# A nanobody against the Inhibitor I9 domain of CPC735_003880

The target was the Inhibitor I9 domain of the subtilisin-like protease CPC735_003880 from Coccidioides posadasii.

Target sequence: RYIVTLKDGITQEDIEYHKSWVASVHRSNLAAATAAGRPRLETEGIRKFFQIHKMNAYSGAFDDQTAEDIRRNPYVKSVTPDRKVYLA

Starting nanobody, numbered sequentially along the chain: QVQLQESGGGLVQAGGSLRLSCTTSGFSANDFMVSWFRQAPGEEREFVGRIILLIDSTRYADSVKGRFTISRDNAKNTFYLQMNSLKTEDTAVYYCAADDPRTGETYWGQGTQVTVSS

Here is the predicted structure of the unmutated complex.
Amino acid sequence: RYIVTLKDGITQEDIEYHKSWVASVHRSNLAAATAAGRPRLETEGIRKFFQIHKMNAYSGAFDDQTAEDIRRNPYVKSVTPDRKVYLA
Amino acid sequence: QVQLQESGGGLVQAGGSLRLSCTTSGFSANDFMVSWFRQAPGEEREFVGRIILLIDSTRYADSVKGRFTISRDNAKNTFYLQMNSLKTEDTAVYYCAADDPRTGETYWGQGTQVTVSS
């Protein structure tokens, strides 16, 4: 599971485009995994979208390949595993 | 309107090579994901590989990894599937598909037959 943080200043239209793009990429990566015969335990995709002080972010259940593809997307600021996170 | 047309299929001996083309029209390729699938008689359609232009990423099914390569012609909206070290189990109708991320729609070509003889 991963937390994806989007860059500042994106519009609602850009957010909807990004969501659709992520769904497409995730579906393709699941198809590739199925062709390899590997079971997929995390197939849900985007789970929750939230906004904190103008920051746009979402959580999602993705395989590692989909998380890496998302990290390379120009709208994406960061992708981090959804686990214990300490503030410095 | 989005259109895709495959070409380059044919008969080839095992161990040989073949290059398929997917000619696209009616869309800007920068945002689309282009995929190759194949289907043998009596079987379900199988993922072969895909290219994501926005992030310059390719991925292949394990059964073809190291043997097949997807590439594109920058100026001509043509995508290629280079198939090397072909095996009889690669015999199938090969399809290209394009996913439009804005609508969620998938567009398919008509397919091209590849037959690998031993």

All structures and binding outcomes here were computed, not measured.

## CDR3 and its neighbors along the target helix

The first mutant carried D99N, in CDR3, where the binder's aspartate had formed a salt bridge with target R27. The predicted verdict was that it destabilized binding, so the starting design remained the running best. N99 made a hydrogen bond to target S24 instead, which on its own probably did not repay the loss of the charge pair.

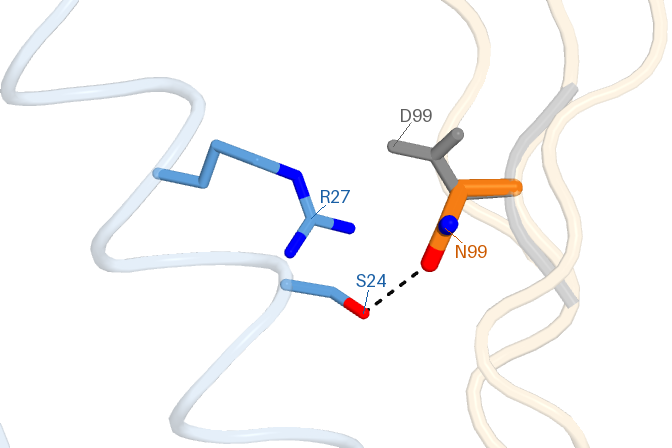
D99N beside target S24 and R27, with the old side chain gray, the new one orange and target residues blue. Throughout, dashed lines are the polar contacts of just the one model drawn; the text counts only contacts that most of the models share.

The next mutant paired D99H with P101T. Binder D99 had bridged to target R27, while P101 had rested against target Y17 and W21 and made a backbone hydrogen bond to S20. For this binder, the pair was predicted to be binding-neutral, and it was not kept. H99 had no steady partner, and T101 retained the S20 bond while touching W21 and S24. Elsewhere, binder I52 reached target D69 and binder F47 left target A31. Target R38 gained a salt bridge with binder D62 but also lay near the like charge of binder K65. Gains and losses may have cancelled.

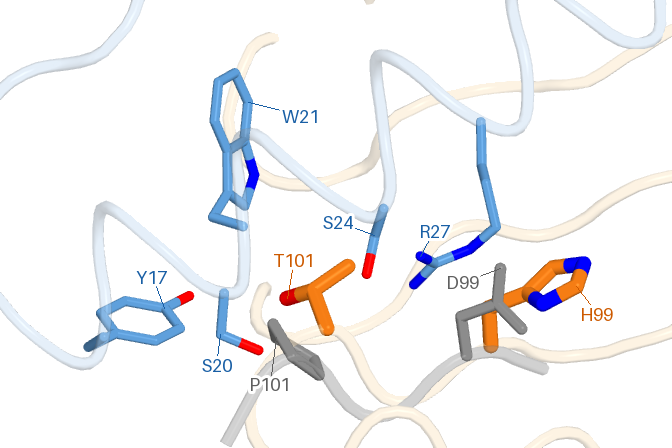
P101T and D99H with target Y17, S20, W21, S24 and R27.

A29N, M33I, S57Q and D99N came together. In CDR1, A29 had no steady contact and M33 lay against target S28. In CDR2, S57 grazed target D69 and R72, and in CDR3, D99 paired with target R27. Under these swaps, predicted binding was better, and the mutant became the running best. I33 covered target S24, V25 and S28, Q57 leaned on R72, and N99 bonded to S24, while the binder's N29 stayed free. Binder I52 gained target D69, though I55 lost a backbone bond to R72 and P101 lost Y17. The branched isoleucine may have fitted the helix surface better than methionine, but no single swap could be credited.

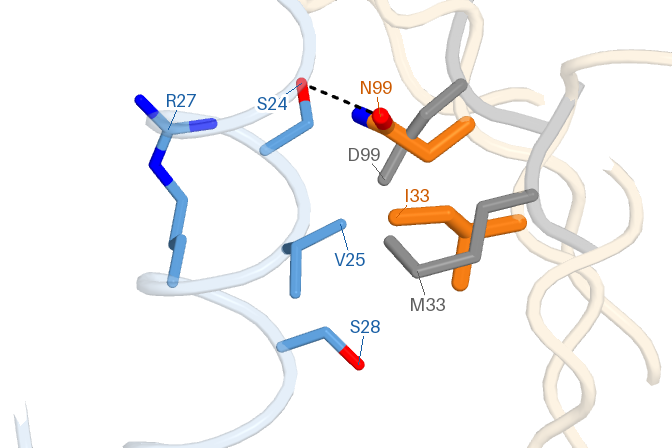
M33I and D99N with target S24, V25, R27 and S28.

T106D changed a CDR3 threonine that had no lasting contact with the target. In the modelled complex, this mutant bound more favorably than the running best and replaced it. D106 formed a salt bridge with target R27. The likely reason for the gain was that this arginine, left without its acidic partner by D99N, now had one again.

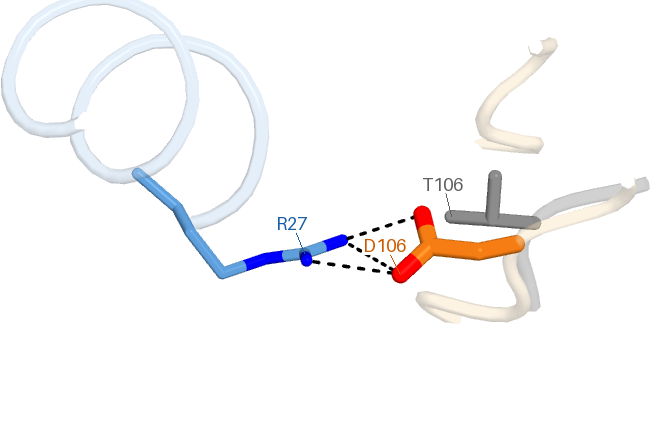
T106D with target R27.

## The CDR1 edge and the CDR2 patch

N30D placed a charge at a CDR1 position that had not engaged the target. The computed verdict was neutral for binding, and the swap was dropped. D30 found no partner either, which probably explained the result. Added packing of binder R59 on target N29 and binder D62 on target A36 brought no evident benefit.

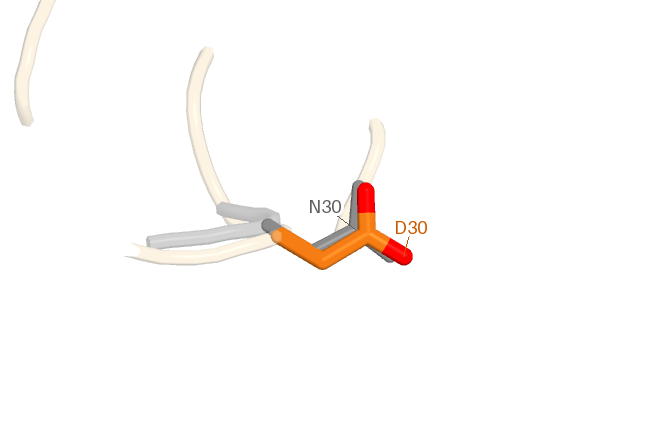
N30D, with no target residue close enough to be drawn.

The next mutant combined N29A, Q57S, D100N and D106T. Binder N29 and D100 had no steady contacts, Q57 lay against target R72, and D106 paired with target R27. For this binder, the set was binding-neutral in the prediction, and the running best stood. The R27 bridge disappeared, but S57 hydrogen-bonded to target D69 and I55 recovered its backbone bond to R72. A29 and N100 made no steady contact. The new CDR2 bonds may have offset the missing bridge.

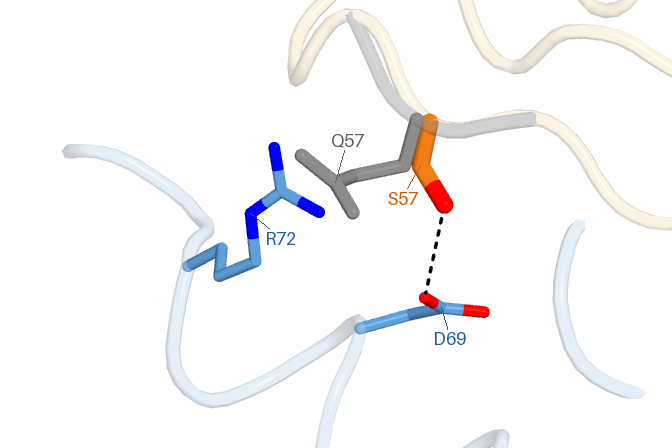
Q57S with target D69 and R72.

I55L altered a CDR2 residue nestled against target W21, D69 and R72. Under this swap, predicted binding was essentially unaffected, and I55 stayed. Leucine touched the same residues and added a backbone bond to R72. Binder Q57 bonded to target D69 and binder D62 met target A36, while binder R59 came near the like charge of target R38. The site seemed to accept either aliphatic shape.

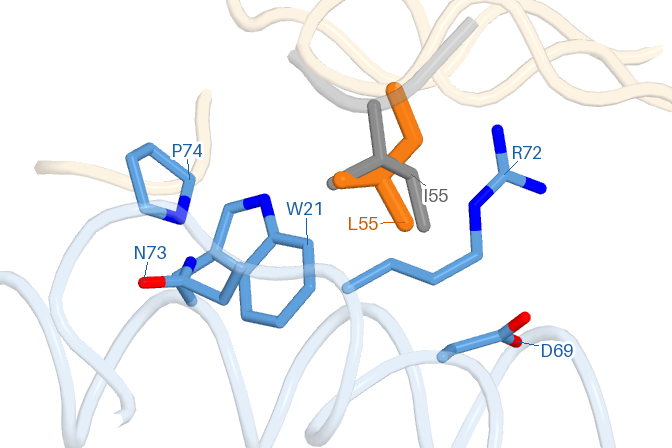
I55L with target W21, D69, R72, N73 and P74.

I33M, I52L, Q57S and D106T followed. On the target, I33 had been touching S24 and V25, I52 had covered W21, V25 and D69, Q57 had met R72, and D106 had bridged to R27. In the modelled complex, the mutant bound less favorably than the running best and was set aside. M33 touched only target S28, L52 lost W21, the R27 bridge vanished, and binder R59 lost a hydrogen bond to target N29. New bonds ran from binder S57, R50 and I55 to target D69, S28 and R72, respectively. Since Q57S and D106T had been tolerated in an earlier combination, poorer packing at positions 33 and 52 was a plausible cause, though not an isolated one.

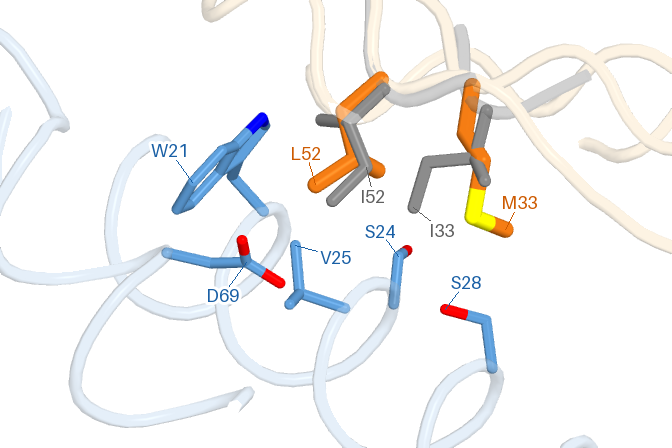
I52L and I33M with target W21, S24, V25, S28 and D69.

## Around target W21 and the outlying loop positions

L54Y, I55N, P101Y and G104S were tried as a group. Binder L54, I55 and P101 had all touched target W21, with L54 also reaching P74, I55 reaching D69 and R72, and P101 bonding to S20. G104 had only brushed target S20, S24 and R27. The predicted verdict was strongly destabilizing for binding, and none was kept. The complex could not be modelled reliably, so new contacts could not be assigned. Bulky rings and a polar amide may have disrupted the close nonpolar fit around W21.

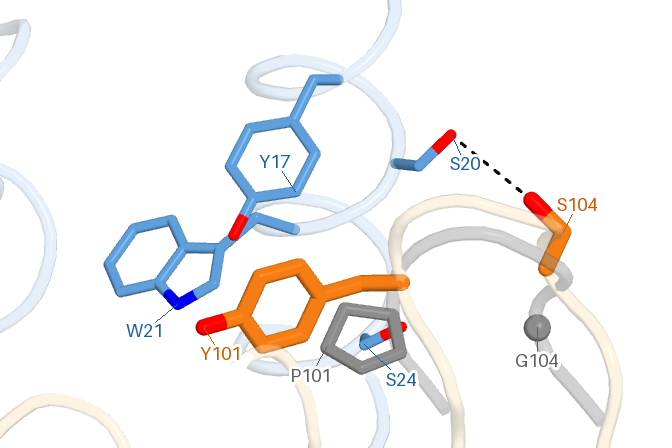
P101Y and G104S with target Y17, S20, W21 and S24.

Another mutant joined F32Y to Q57S, D100N and D106T. Binder F32 and D100 had no steady partners, whereas Q57 touched target R72 and D106 paired with target R27. For this binder, the combination was computed to be binding-neutral and was not adopted. Y32 and N100 stayed unengaged. Bonds from S57 to target D69 and from I55 to target R72 again appeared, perhaps balancing the lost salt bridge, and binder R59 approached the positive target R38.

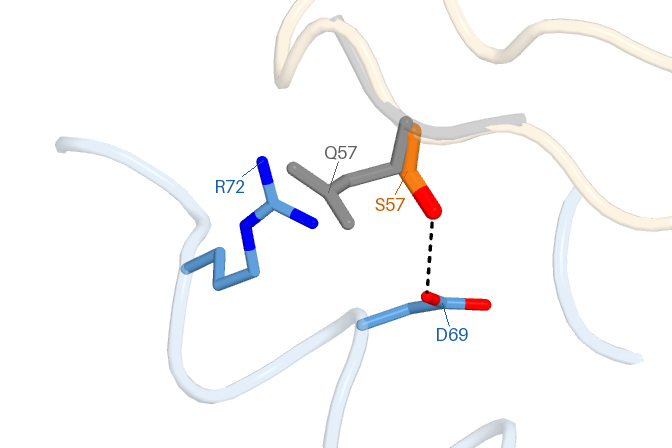
Q57S beside target D69 and R72.

F32Y was then tested alone, adding a hydroxyl to a CDR1 ring with no regular target contact. Under this swap, modelled binding was about the same, and the running best was unchanged. The tyrosine also lacked a steady contact, so its hydroxyl apparently had nothing on the target to bond with.

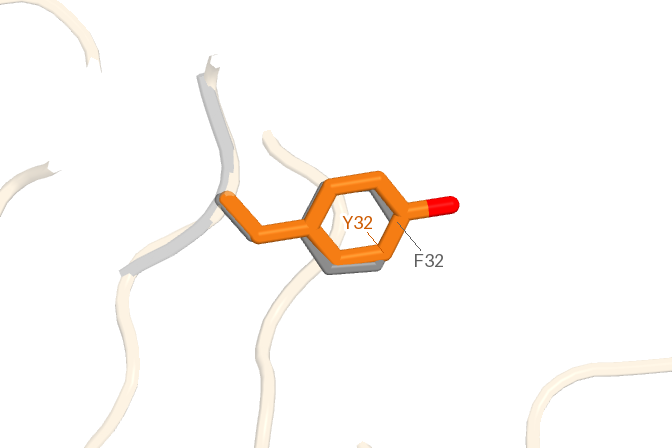
F32Y, with no target residue near enough to show.

P101S replaced the CDR3 proline that sat against target W21 and made a backbone bond to S20. In the predicted complex, the mutant bound about as favorably as the running best, and proline was retained. S101 preserved both contacts and added a backbone-to-backbone hydrogen bond with W21, while binder R102 gained a backbone bond to S20. A small residue seemed sufficient here, even without the proline ring.

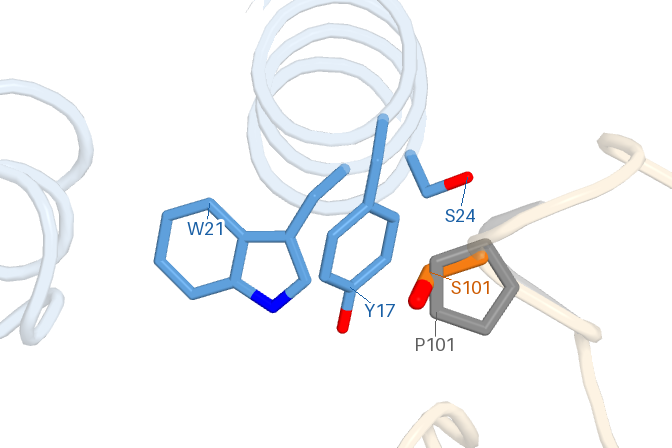
P101S with target Y17, W21 and S24.

S28T and D100N changed binder residues in CDR1 and CDR3, neither in steady contact with the target. The computed verdict was neutral for binding, and the pair was left behind. The new side chains were just as unengaged, which fitted the result, and binder F47 slipped off target A31 at no apparent cost.

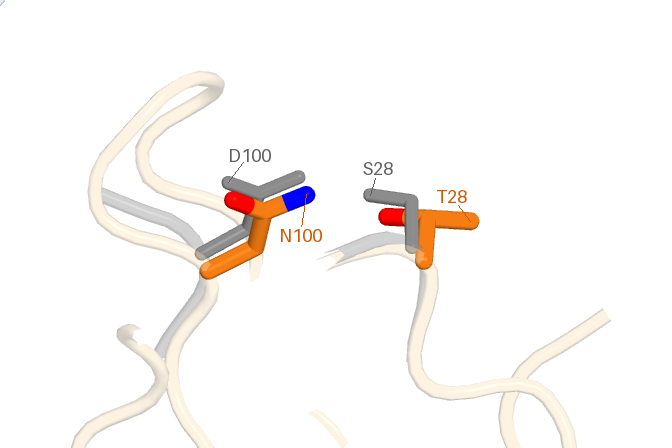
The binder swaps D100N and S28T, with no target residue close enough to be drawn.

F32Y and D100N were next combined, at positions where neither old residue had held on to the target. For this binder, the pair was predicted to help binding slightly, and it became the running best. Neither Y32 nor N100 gained a steady partner, so the contacts did not explain this small improvement.

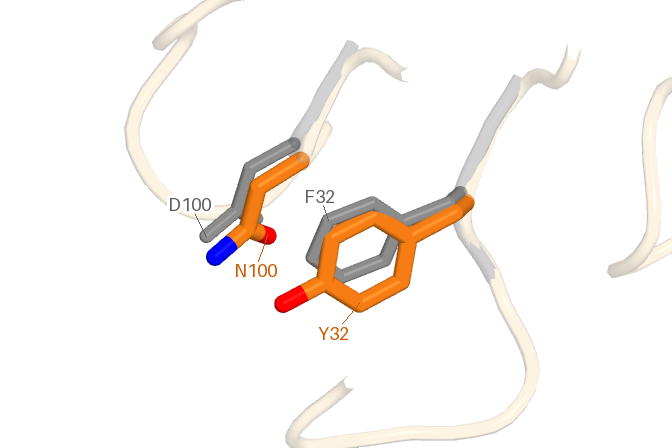
D100N and F32Y, with no target residue near enough to show.

## The CDR2 arginines and the CDR3 tip

R50Y and R102Q replaced two binder arginines. R50 had hydrogen-bonded to target N29 and formed a salt bridge with target D69, and R102 had lain against target Y17. Under these swaps, predicted binding was far worse, and both arginines stayed. No trustworthy binding arrangement emerged. Tyrosine could not reproduce the charge pair with D69, a likely contributor, although the effect of R102Q could not be separated.

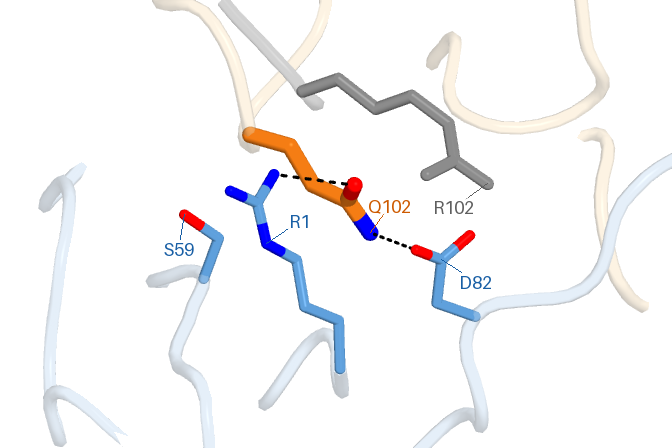
R102Q, with the old binder laid onto the new pose and target R1, S59 and D82 drawn.

R59E, N99E, P101L and T103A made up the next mutant. Binder R59 had hydrogen-bonded to target N29, including its backbone, and rested on target A32 and Q65. N99 had bonded to target S24, P101 had engaged S20 and W21, and T103 had skimmed S20. In the modelling, this mutant bound far less favorably than the running best and was discarded. Its placement was too uncertain to read contacts from. Reversing the charge at 59 or enlarging residue 101 could each have contributed.

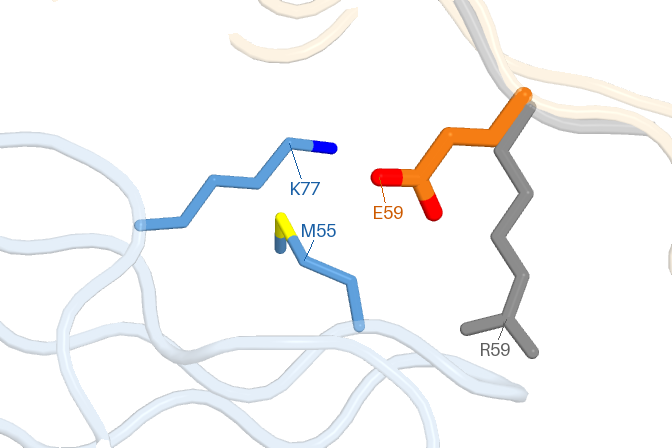
R59E, with the old binder laid onto the new pose and target M55 and K77 drawn.

N29A, Q57S, P101F and D106T were applied together. Binder N29 had been free, while Q57 had touched target R72, P101 had engaged S20 and W21, and D106 had paired with R27. The predicted verdict was strongly destabilizing for binding, and the running best stood. F101 spread over target Y17, S20, W21 and S24, with a backbone bond to S24. Binder S57 and I55 bonded to target D69 and R72, I33 reached target S28, and F47 shifted from target A31 to A35. However, the R27 bridge was lost, as were the hydrogen bonds from binder positions 31, 99 and 101 to target Y17, S24 and S20, respectively. The other swaps had been tolerated together alongside D100N, so the large ring was the likeliest cause, perhaps by displacing neighboring polar contacts.

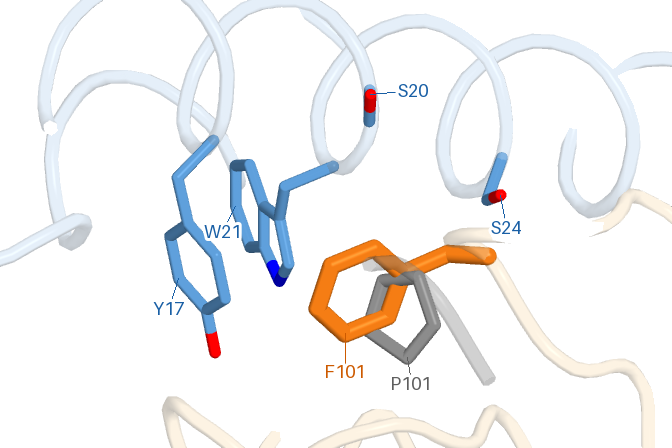
P101F with target Y17, S20, W21 and S24.

## The whole interface

The overall best design carried A29N, F32Y, M33I, S57Q, D99N, D100N and T106D. It was predicted to bind far better than the starting nanobody, with a confidently modelled interface.

Final sequence: QVQLQESGGGLVQAGGSLRLSCTTSGFSNNDYIVSWFRQAPGEEREFVGRIILLIDQTRYADSVKGRFTISRDNAKNTFYLQMNSLKTEDTAVYYCAANNPRTGEDYWGQGTQVTVSS

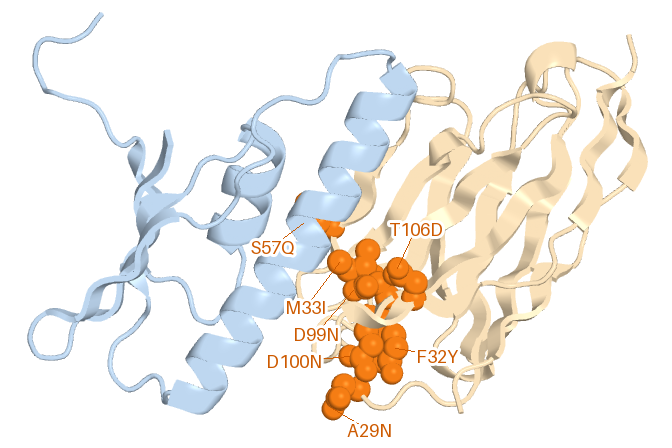
The final complex, with the target pale blue, the binder pale orange and side chains that differ from the start as orange spheres.

The predictions favored aliphatic side chains over the target's W21 and V25, supplied by binder I33, I52, L54 and I55. Leucine served equally at 55. Position 101 suited a small residue: proline or serine, or threonine in one combination. At the margins, binder F47 covered target A31 and A32, and binder D31 and R102 met target Y17.

Around that core, the favored design used complementary charges and hydrogen bonds. Binder R50 paired with target D69, and both R50 and R59 bonded to target N29. N99 bonded to target S24, and an aspartate at 106 answered target R27. Q57 rested on target R72, although a serine bonding to D69 appeared in mutants that tolerated losing the R27 bridge.

The predictions argued against removing R27's acidic partner with nothing in return. They also disfavored mutants that put a bulky residue at 101, replaced R50 or R59, or changed I33 and I52 together, though those warnings all came from combined swaps. Additional contacts alone did not ensure better predicted binding, and swaps outside the contact surface changed it slightly at most.